# Mutating a minibinder against an HMG B3-like protein

The target is a putative high mobility group protein B3-like protein from Kluyveromyces.

Target sequence: MLFKRFLSITPITSQAAATAIKPKRPPTAFSYYFKQNVKQICEANNVKTVDAMKIAGEKWRSFSESEKQKYFDEVKPLLENYQAQLKEFEKNLPPKRPATSFGLYLKEVSPDRRAQNPGLNQVEIMKLVSNEWKNMDESLKNKYREQFAEQLAVYNKAVEKFKKSA

Starting binder: SHYLPERFEIAISGYSEEVQDLFRDAYEALNRYAERQGISSAEVLRRMRILVEILEDLEEEGDRIDALEFYIRELRQ

Predicted starting complex, target first:
């Protein structure tokens, strides 16, 4: 059984080496607040991180806009720098990982589901398809898993070629 | 720039950093799309709640990543 994730395959080029690692998205204002306070919240309330985040959410909601603003101000330049780094990274992309089994199913059926449901927007069509996938018999899912395995083999060869030309 | 509301940060907190980052990218893409299409802020939030439900339907991280990337591509067309 082959369930390794891989990208959509693009044509392999001997041209430019991949740029540096994809830039990491900085925290949002709330996430920044939470990261600064998570240890204290866990200790003070004897809770695990998921419960600490709920407590942090309640406290965040009680903050005035001016109290929130300092966190927005802290993260704004980080986000701007990330967006610039991302634009530069996107100039020379590595081979795309192939779609997974669900991704293959989604691509296959979405045009028909959209045609059958002209009043639904994109995410509503995707919800229909994800629900179909959730309820799909395992034998039918295996068709897509086999397609994924085939594309993974092609991708692994493309990645090896890309690394040698980098 | 549109920062992801804290309710969604909480909802996605149990997923990997890659899934979380793509969810935030989807939110940005949806707001850009909404500006072009005249979609209200309330409708943006409704669509993001549906996206949370999609992630809950999927059991594998790779499937979640593919769903998010698919949505982002659809929004950027």

All structures and outcomes here are computational predictions, with nothing measured in a laboratory.

## Step 1

Problem: Binder Ser1 grazes target Leu79, Tyr3 rests on target Phe72, Val75 and Leu79, and Glu69 has no steady partner. Do Ser1Thr, Tyr3Asn and Glu69Arg favour or disfavour binding?

Solution: Neither, by prediction, so the starting design remains the baseline. Asn3 meets target Thr28 and Phe72 and hydrogen-bonds to Ala29's backbone, perhaps offsetting the lost ring.

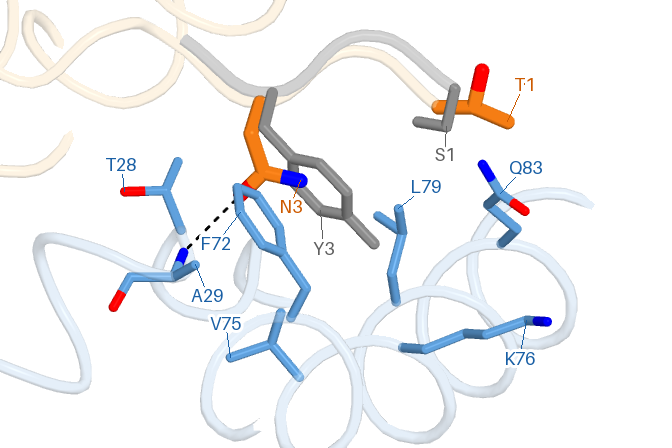
Tyr3Asn and Ser1Thr (old side chains gray, new orange) near target Thr28, Ala29, Phe72 and Leu79 (blue). The close-ups each come from a single predicted structure, whose polar contacts are dashed; the discussion ignores those that don't recur across predictions.

## Step 2

Problem: Binder Arg46 salt-bridges target Glu124, while Gly62 and Leu75 graze target Thr100 and Gln122, respectively. Do Arg46Lys, Gly62Ile and Leu75Phe affect binding?

Solution: Predicted binding weakens sharply. The variant cannot be placed reliably, so contacts offer no explanation.

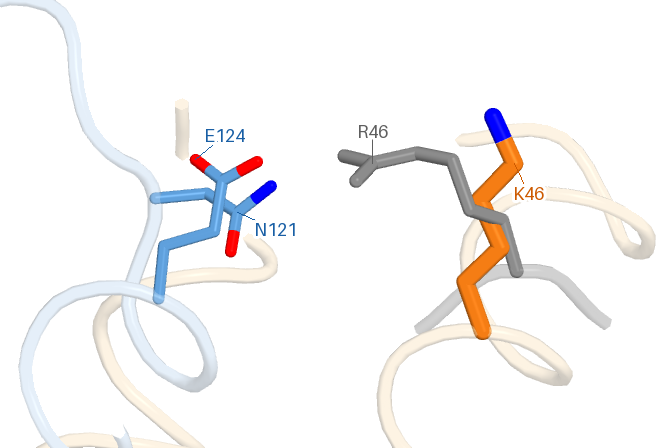
Arg46Lys, overlaid on the baseline pose, near target Asn121 and Glu124.

## Step 3

Problem: Binder Asp66 hydrogen-bonds to target Thr100, and Tyr71 covers target Gln122, Val123 and Met126. After Asp66Pro and Tyr71Leu, is binding more or less avid?

Solution: Less avid, as modelled. Leu71 keeps those neighbours, but Pro66 loses the hydrogen bonds and may strain its helix.

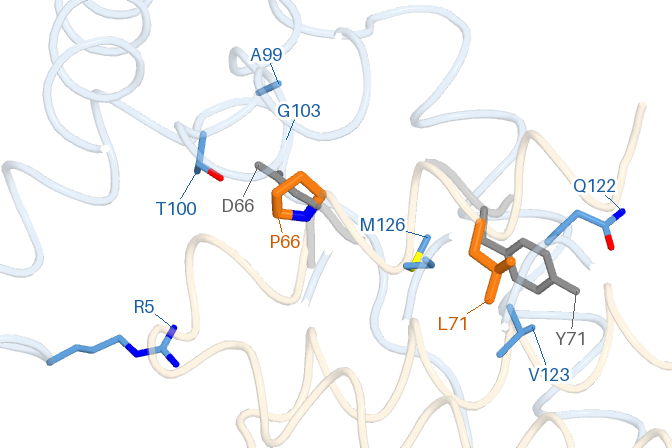
Asp66Pro and Tyr71Leu near target Thr100, Val123 and Met126.

## Step 4

Problem: Binder Arg24 touches target Arg25, and Asp63 hydrogen-bonds to target Thr100 and Phe102's backbone. If your budget covers only improvements, does Arg24Gln with Asp63Glu qualify?

Solution: It qualifies: predicted binding rises, and both join the baseline. Glu63 hydrogen-bonds to target Trp133 instead. Gln24 still touches target Arg25, possibly with less repulsion. Either could be responsible.

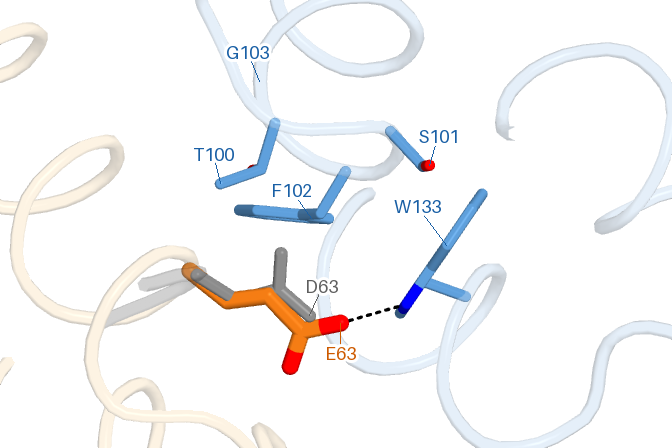
Asp63Glu near target Thr100, Phe102 and Trp133.

## Step 5

Problem: Binder Ile10 contacts target Phe30, Met53 and Lys54, Arg46 pairs with target Glu124, and Leu58 touches target Phe102. True or false: Ile10Met, Arg46Lys and Leu58Phe strengthen binding?

Solution: False; predicted binding is essentially unchanged, and the baseline stays. Contacts with target Phe30 and Glu124 disappear, perhaps balanced by new packing, including Phe58 against target Ser130.

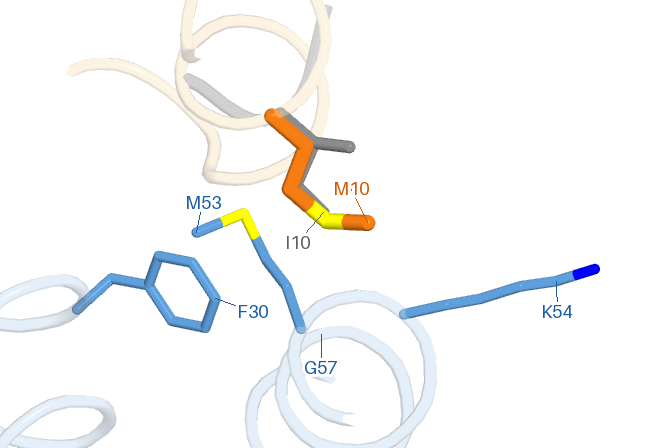
Ile10Met near target Phe30, Met53 and Lys54.

## Step 6

Problem: Binder Ile10 sits against target Phe30, Met53 and Lys54, and Tyr71 against target Gln122, Val123 and Met126. Do Ile10Phe and Tyr71Ser favour or disfavour binding?

Solution: They are predicted to disfavour it. Each position keeps only its target methionine, suggesting that phenylalanine fits poorly, serine is too small, or both.

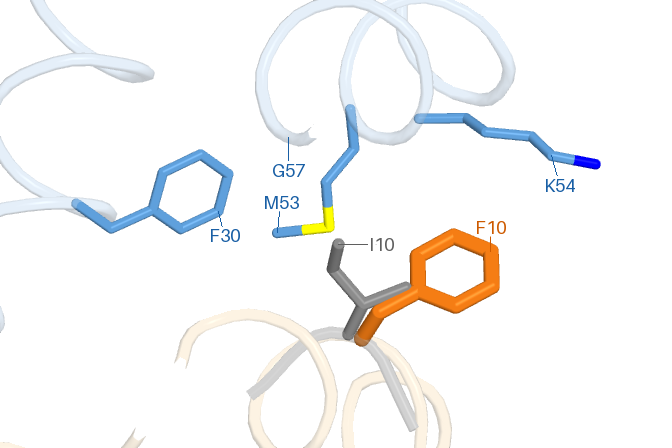
Ile10Phe near target Phe30, Met53 and Lys54.

## Step 7

Problem: Binder Glu28 salt-bridges target Arg25, Asp66 hydrogen-bonds to target Thr100, and Leu75 grazes target Gln122. After Glu28Leu, Asp66Val and Leu75Phe, is binding more or less avid?

Solution: Far less avid, by prediction. The nonpolar replacements make neither the salt bridge nor the hydrogen bonds, which probably explains the drop.

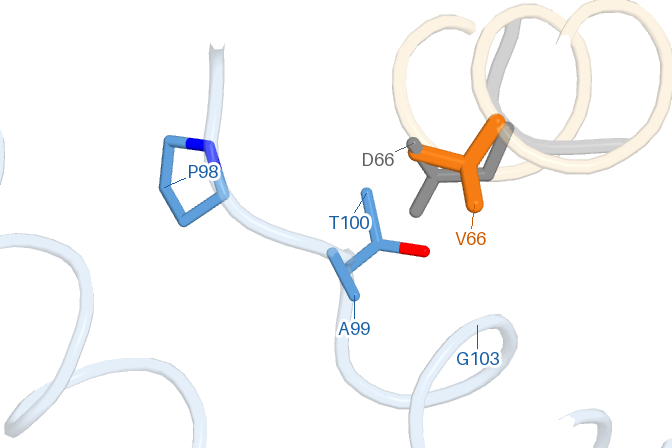
Asp66Val near target Ala99 and Thr100.

## Step 8

Problem: Binder Glu9 hydrogen-bonds to target Thr28 and Ser31, and Glu63 to target Trp133. Binder Phe70 contacts target Leu106, Lys107 and Met126. Do Glu9Val, Glu63Asp and Phe70Tyr merit a budget reserved for improvements?

Solution: No; computed binding goes down. Tyr70 adds hydrogen bonds to target Ser110 and Arg114, and Asp63 regains its original ones, but losing Glu9's may outweigh both.

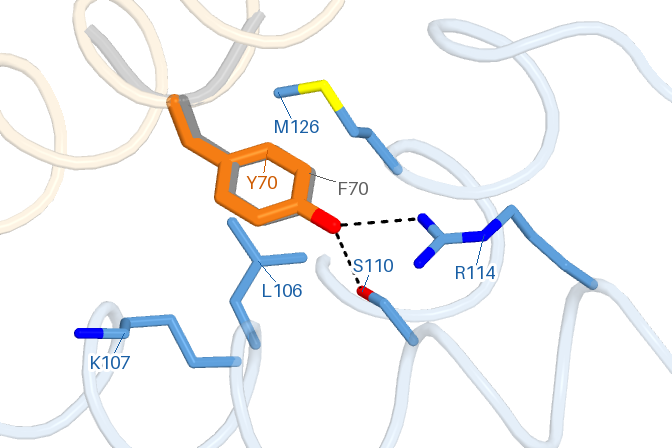
Phe70Tyr near target Leu106, Ser110 and Arg114.

## Step 9

Problem: Binder Glu43 grazes target Asn121, and Leu51 rests on target Val123. Do Glu43Lys and Leu51Asp qualify as an improvement?

Solution: No; predicted binding falls steeply. Asp51 hardly reaches target Val123 and Met126, and the salt bridge to target Glu124 disappears. A charge probably suits this hydrophobic patch poorly.

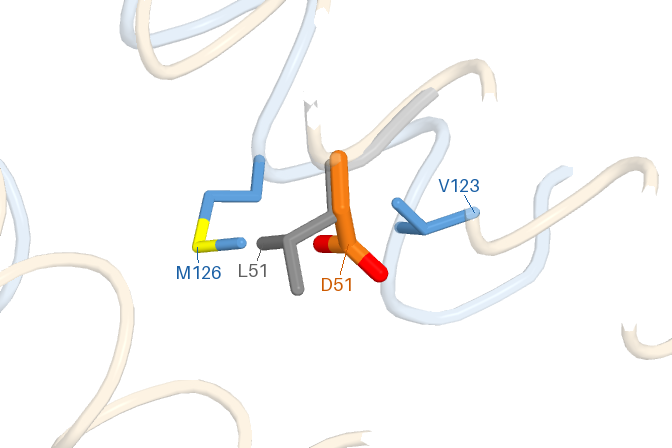
Leu51Asp near target Val123 and Met126.

## Step 10

Problem: Binder Tyr33 hydrogen-bonds to target Gln122, and Ala67 brushes target Phe102, Leu106 and Met126. True or false: Tyr33Thr and Ala67Glu strengthen binding?

Solution: False; modelled binding gets much weaker. Thr33 loses the hydrogen bond, and Glu67 presses against target Phe102 and Met126, where shedding water from its charge is probably costly.

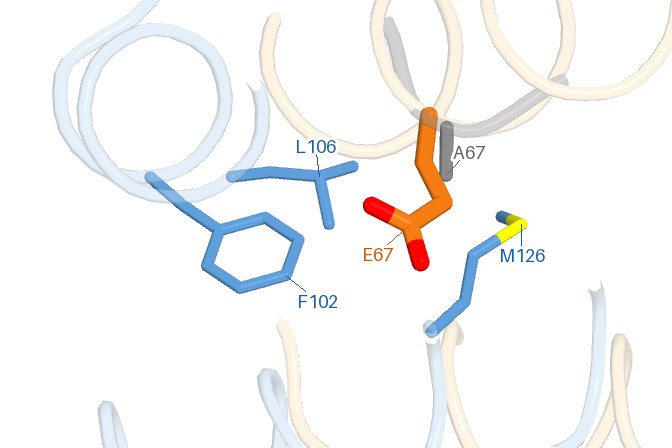
Ala67Glu near target Phe102, Leu106 and Met126.

## Step 11

Problem: Binder Ser13 touches target Met53, Glu63 hydrogen-bonds to target Trp133, and Asp66 to target Thr100. Do Ser13Met, Glu63Asp and Asp66Ser favour or disfavour binding?

Solution: They favour predicted binding and enter the baseline. Met13 also reaches target Val50, Ser66 preserves the bonds to target Thr100, and Asp63 again bonds to target Thr100 and Phe102's backbone. Extra hydrophobic packing alongside these polar anchors plausibly helps.

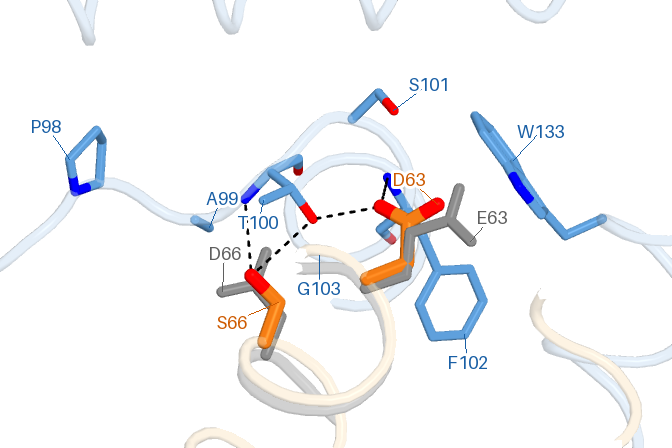
Asp66Ser and Glu63Asp near target Thr100, Phe102 and Trp133.

## Step 12

Problem: Binder Ser41 has no steady partner, Phe70 contacts target Leu106, Lys107 and Met126, and Glu74 salt-bridges target Arg114. Do Ser41Arg, Phe70Tyr and Glu74Val affect binding?

Solution: Predicted binding improves, and all three join the baseline. Tyr70 keeps the packing and hydrogen-bonds to target Ser110, while Val74 trades the salt bridge for contact with target Gln122. These seem likelier contributors than binder Arg41, which remains unpartnered.

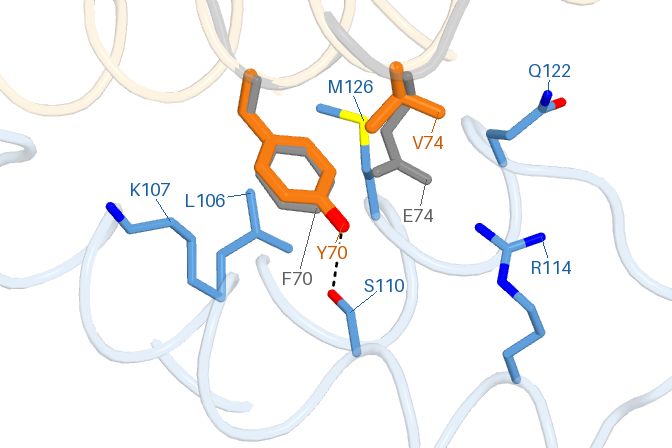
Phe70Tyr and Glu74Val near target Ser110, Arg114 and Gln122.

## Step 13

Problem: Binder Asp21 touches target Arg25, Glu43 grazes target Asn121, and Leu58 contacts target Phe102. After Asp21Leu, Glu43Ser and Leu58Phe, is binding more or less avid?

Solution: Much less avid, as computed. Leu21 and Phe58 keep their partners, but the binder's third helix loses some contacts with target Lys127 and Ser130. Removing a negative charge beside target Arg25 may also hurt.

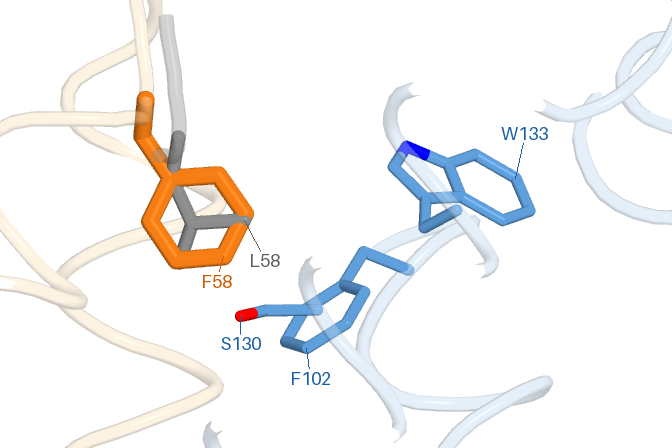
Leu58Phe near target Phe102, Ser130 and Trp133.

## Step 14

Problem: Binder Glu9 hydrogen-bonds to target Thr28, Tyr71 covers target Val123 and Met126, and Val74 touches target Gln122. If you fund only improvements, do Glu9Gln, Tyr71Asn and Val74Ile qualify?

Solution: No; expected binding goes down. Gln9 and Ile74 retain their contacts, pointing tentatively to Asn71, which loses target Val123. Hydrogen bonds to target Ser110 and Gln122 also vanish.

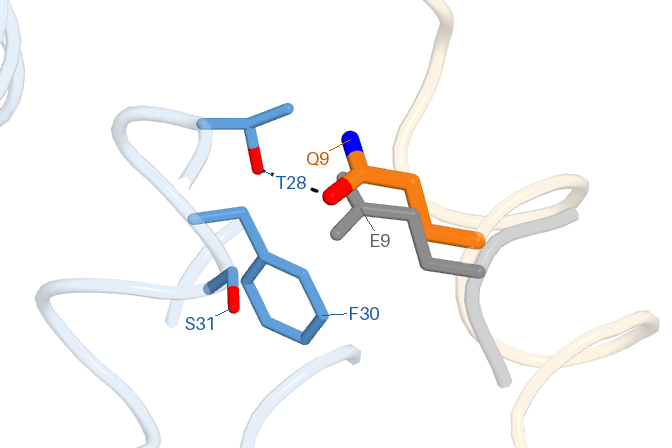
Glu9Gln near target Thr28, Phe30 and Ser31.

## Step 15

Problem: Binder Tyr3 touches target Phe72, Glu53 meets target Lys127, and Tyr71 covers target Val123 and Met126. True or false: Tyr3Gly, Glu53Gln and Tyr71Glu strengthen binding?

Solution: False; predicted binding is far weaker. Gly3 loses contact, Gln53 offers target Lys127 no opposite charge, and Glu71 puts a charge on the hydrophobic patch. All could contribute.

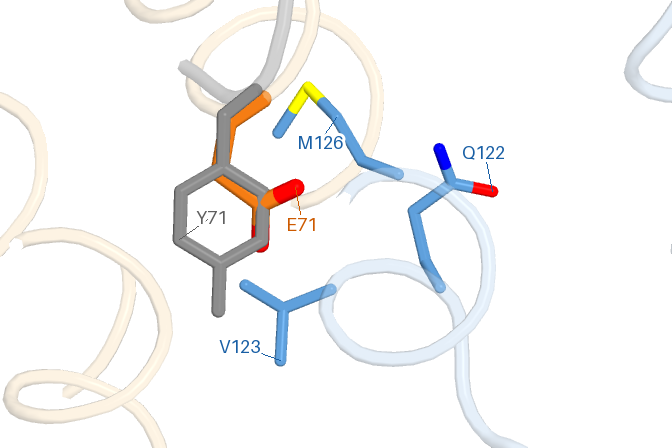
Tyr71Glu near target Gln122, Val123 and Met126.

## Step 16

Problem: Binder Ile10 contacts target Phe30, Met53 and Lys54, and Arg73 lies near the target's similarly charged Lys96. Do Ile10Lys and Arg73Met favour or disfavour binding?

Solution: They disfavour it in the prediction. Met73 removes the repulsion, but Lys10 keeps only target Met53, and that lost packing probably matters more.

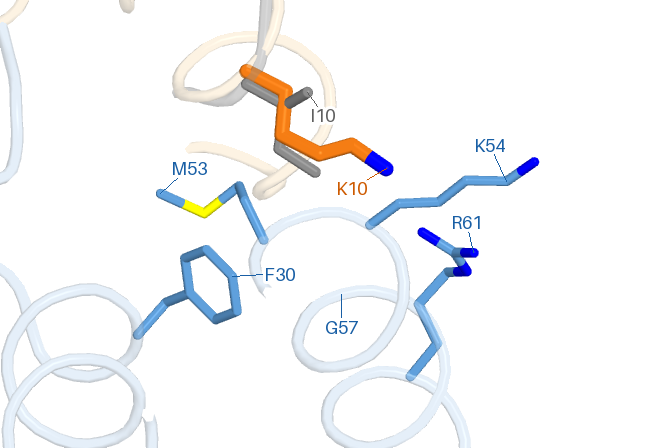
Ile10Lys near target Phe30, Met53 and Lys54.

## Step 17

Problem: Binder Glu9 hydrogen-bonds to target Thr28, Asp63 to target Thr100 and Phe102's backbone, and Arg73 neighbours target Lys96. Do Glu9Val, Asp63Val and Arg73Asp affect binding?

Solution: Modelled binding weakens greatly. Asp73 gains a salt bridge to target Lys96, apparently too little to replace the hydrogen bonds both valines forfeit.

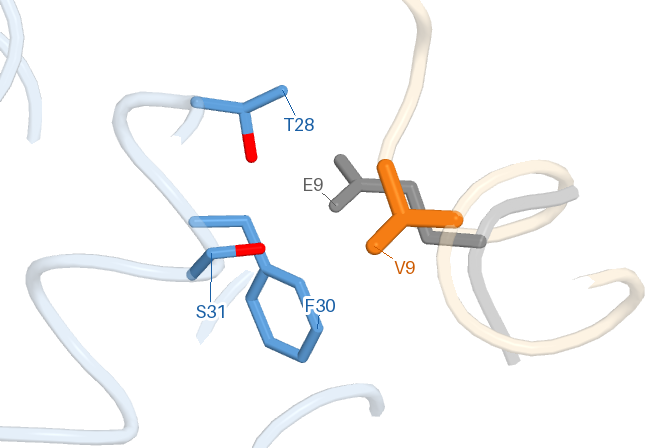
Glu9Val near target Thr28, Phe30 and Ser31.

## Step 18

Problem: Binder Tyr3 touches target Phe72, and Asp25 salt-bridges target Arg25. After Tyr3Phe and Asp25Tyr, is binding more or less avid?

Solution: Less avid, by prediction. Phe3 keeps its contact, while Tyr25 hydrogen-bonds to target Tyr82 and touches target Leu86, probably a poor exchange for the salt bridge.

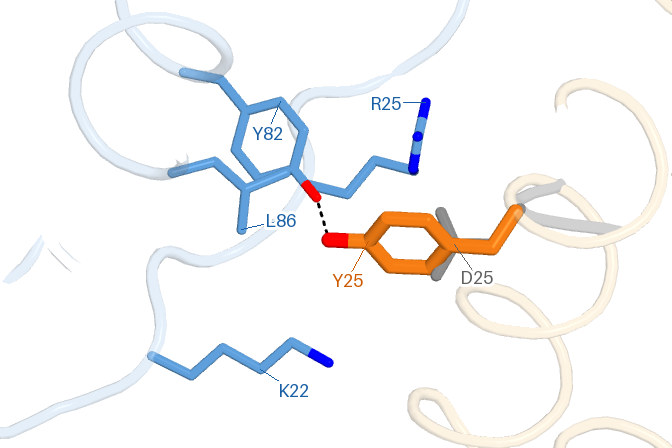
Asp25Tyr near target Arg25, Tyr82 and Leu86.

## What this target wants

The best design comes from step 12 and is predicted to bind far better than the start. It carries Ser13Met, Arg24Gln, Ser41Arg, Asp66Ser, Phe70Tyr and Glu74Val.

Final binder: SHYLPERFEIAIMGYSEEVQDLFQDAYEALNRYAERQGISRAEVLRRMRILVEILEDLEEEGDRISALEYYIRVLRQ

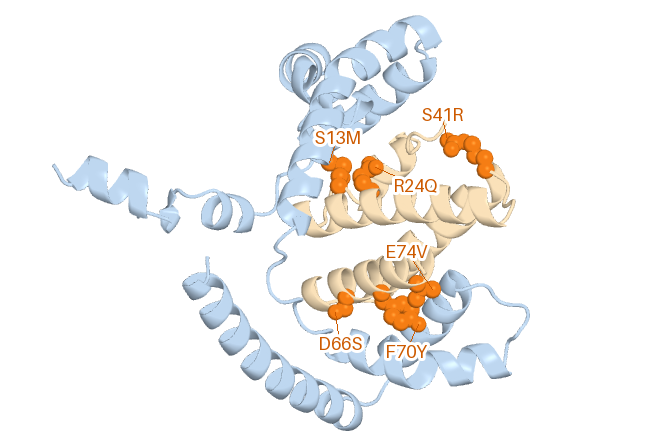
The final complex, with the target pale blue, the binder pale orange and changed side chains as orange spheres.

Because mutations come in groups, each position's preference is an inference. The predictions favour hydrophobic packing in two places. Binder Ile10 and Met13 cover the patch formed by target Phe30, Val50 and Met53. Binder Leu51, Ala67, Tyr70 and Tyr71 cover the one formed by target Phe102, Leu106, Val123 and Met126.

Around these patches, the predictions favour hydrogen bonds from binder Glu9 to target Thr28, Asp63 and Ser66 to target Thr100, Tyr70 to target Ser110, and Tyr33 to target Gln122. They also favour acidic side chains at binder positions 21, 25 and 28, beside target Arg25.

They argue against charges at binder positions 10, 51, 67 and 71, smaller replacements for Tyr71, and nonpolar side chains at 9, 63 and 66.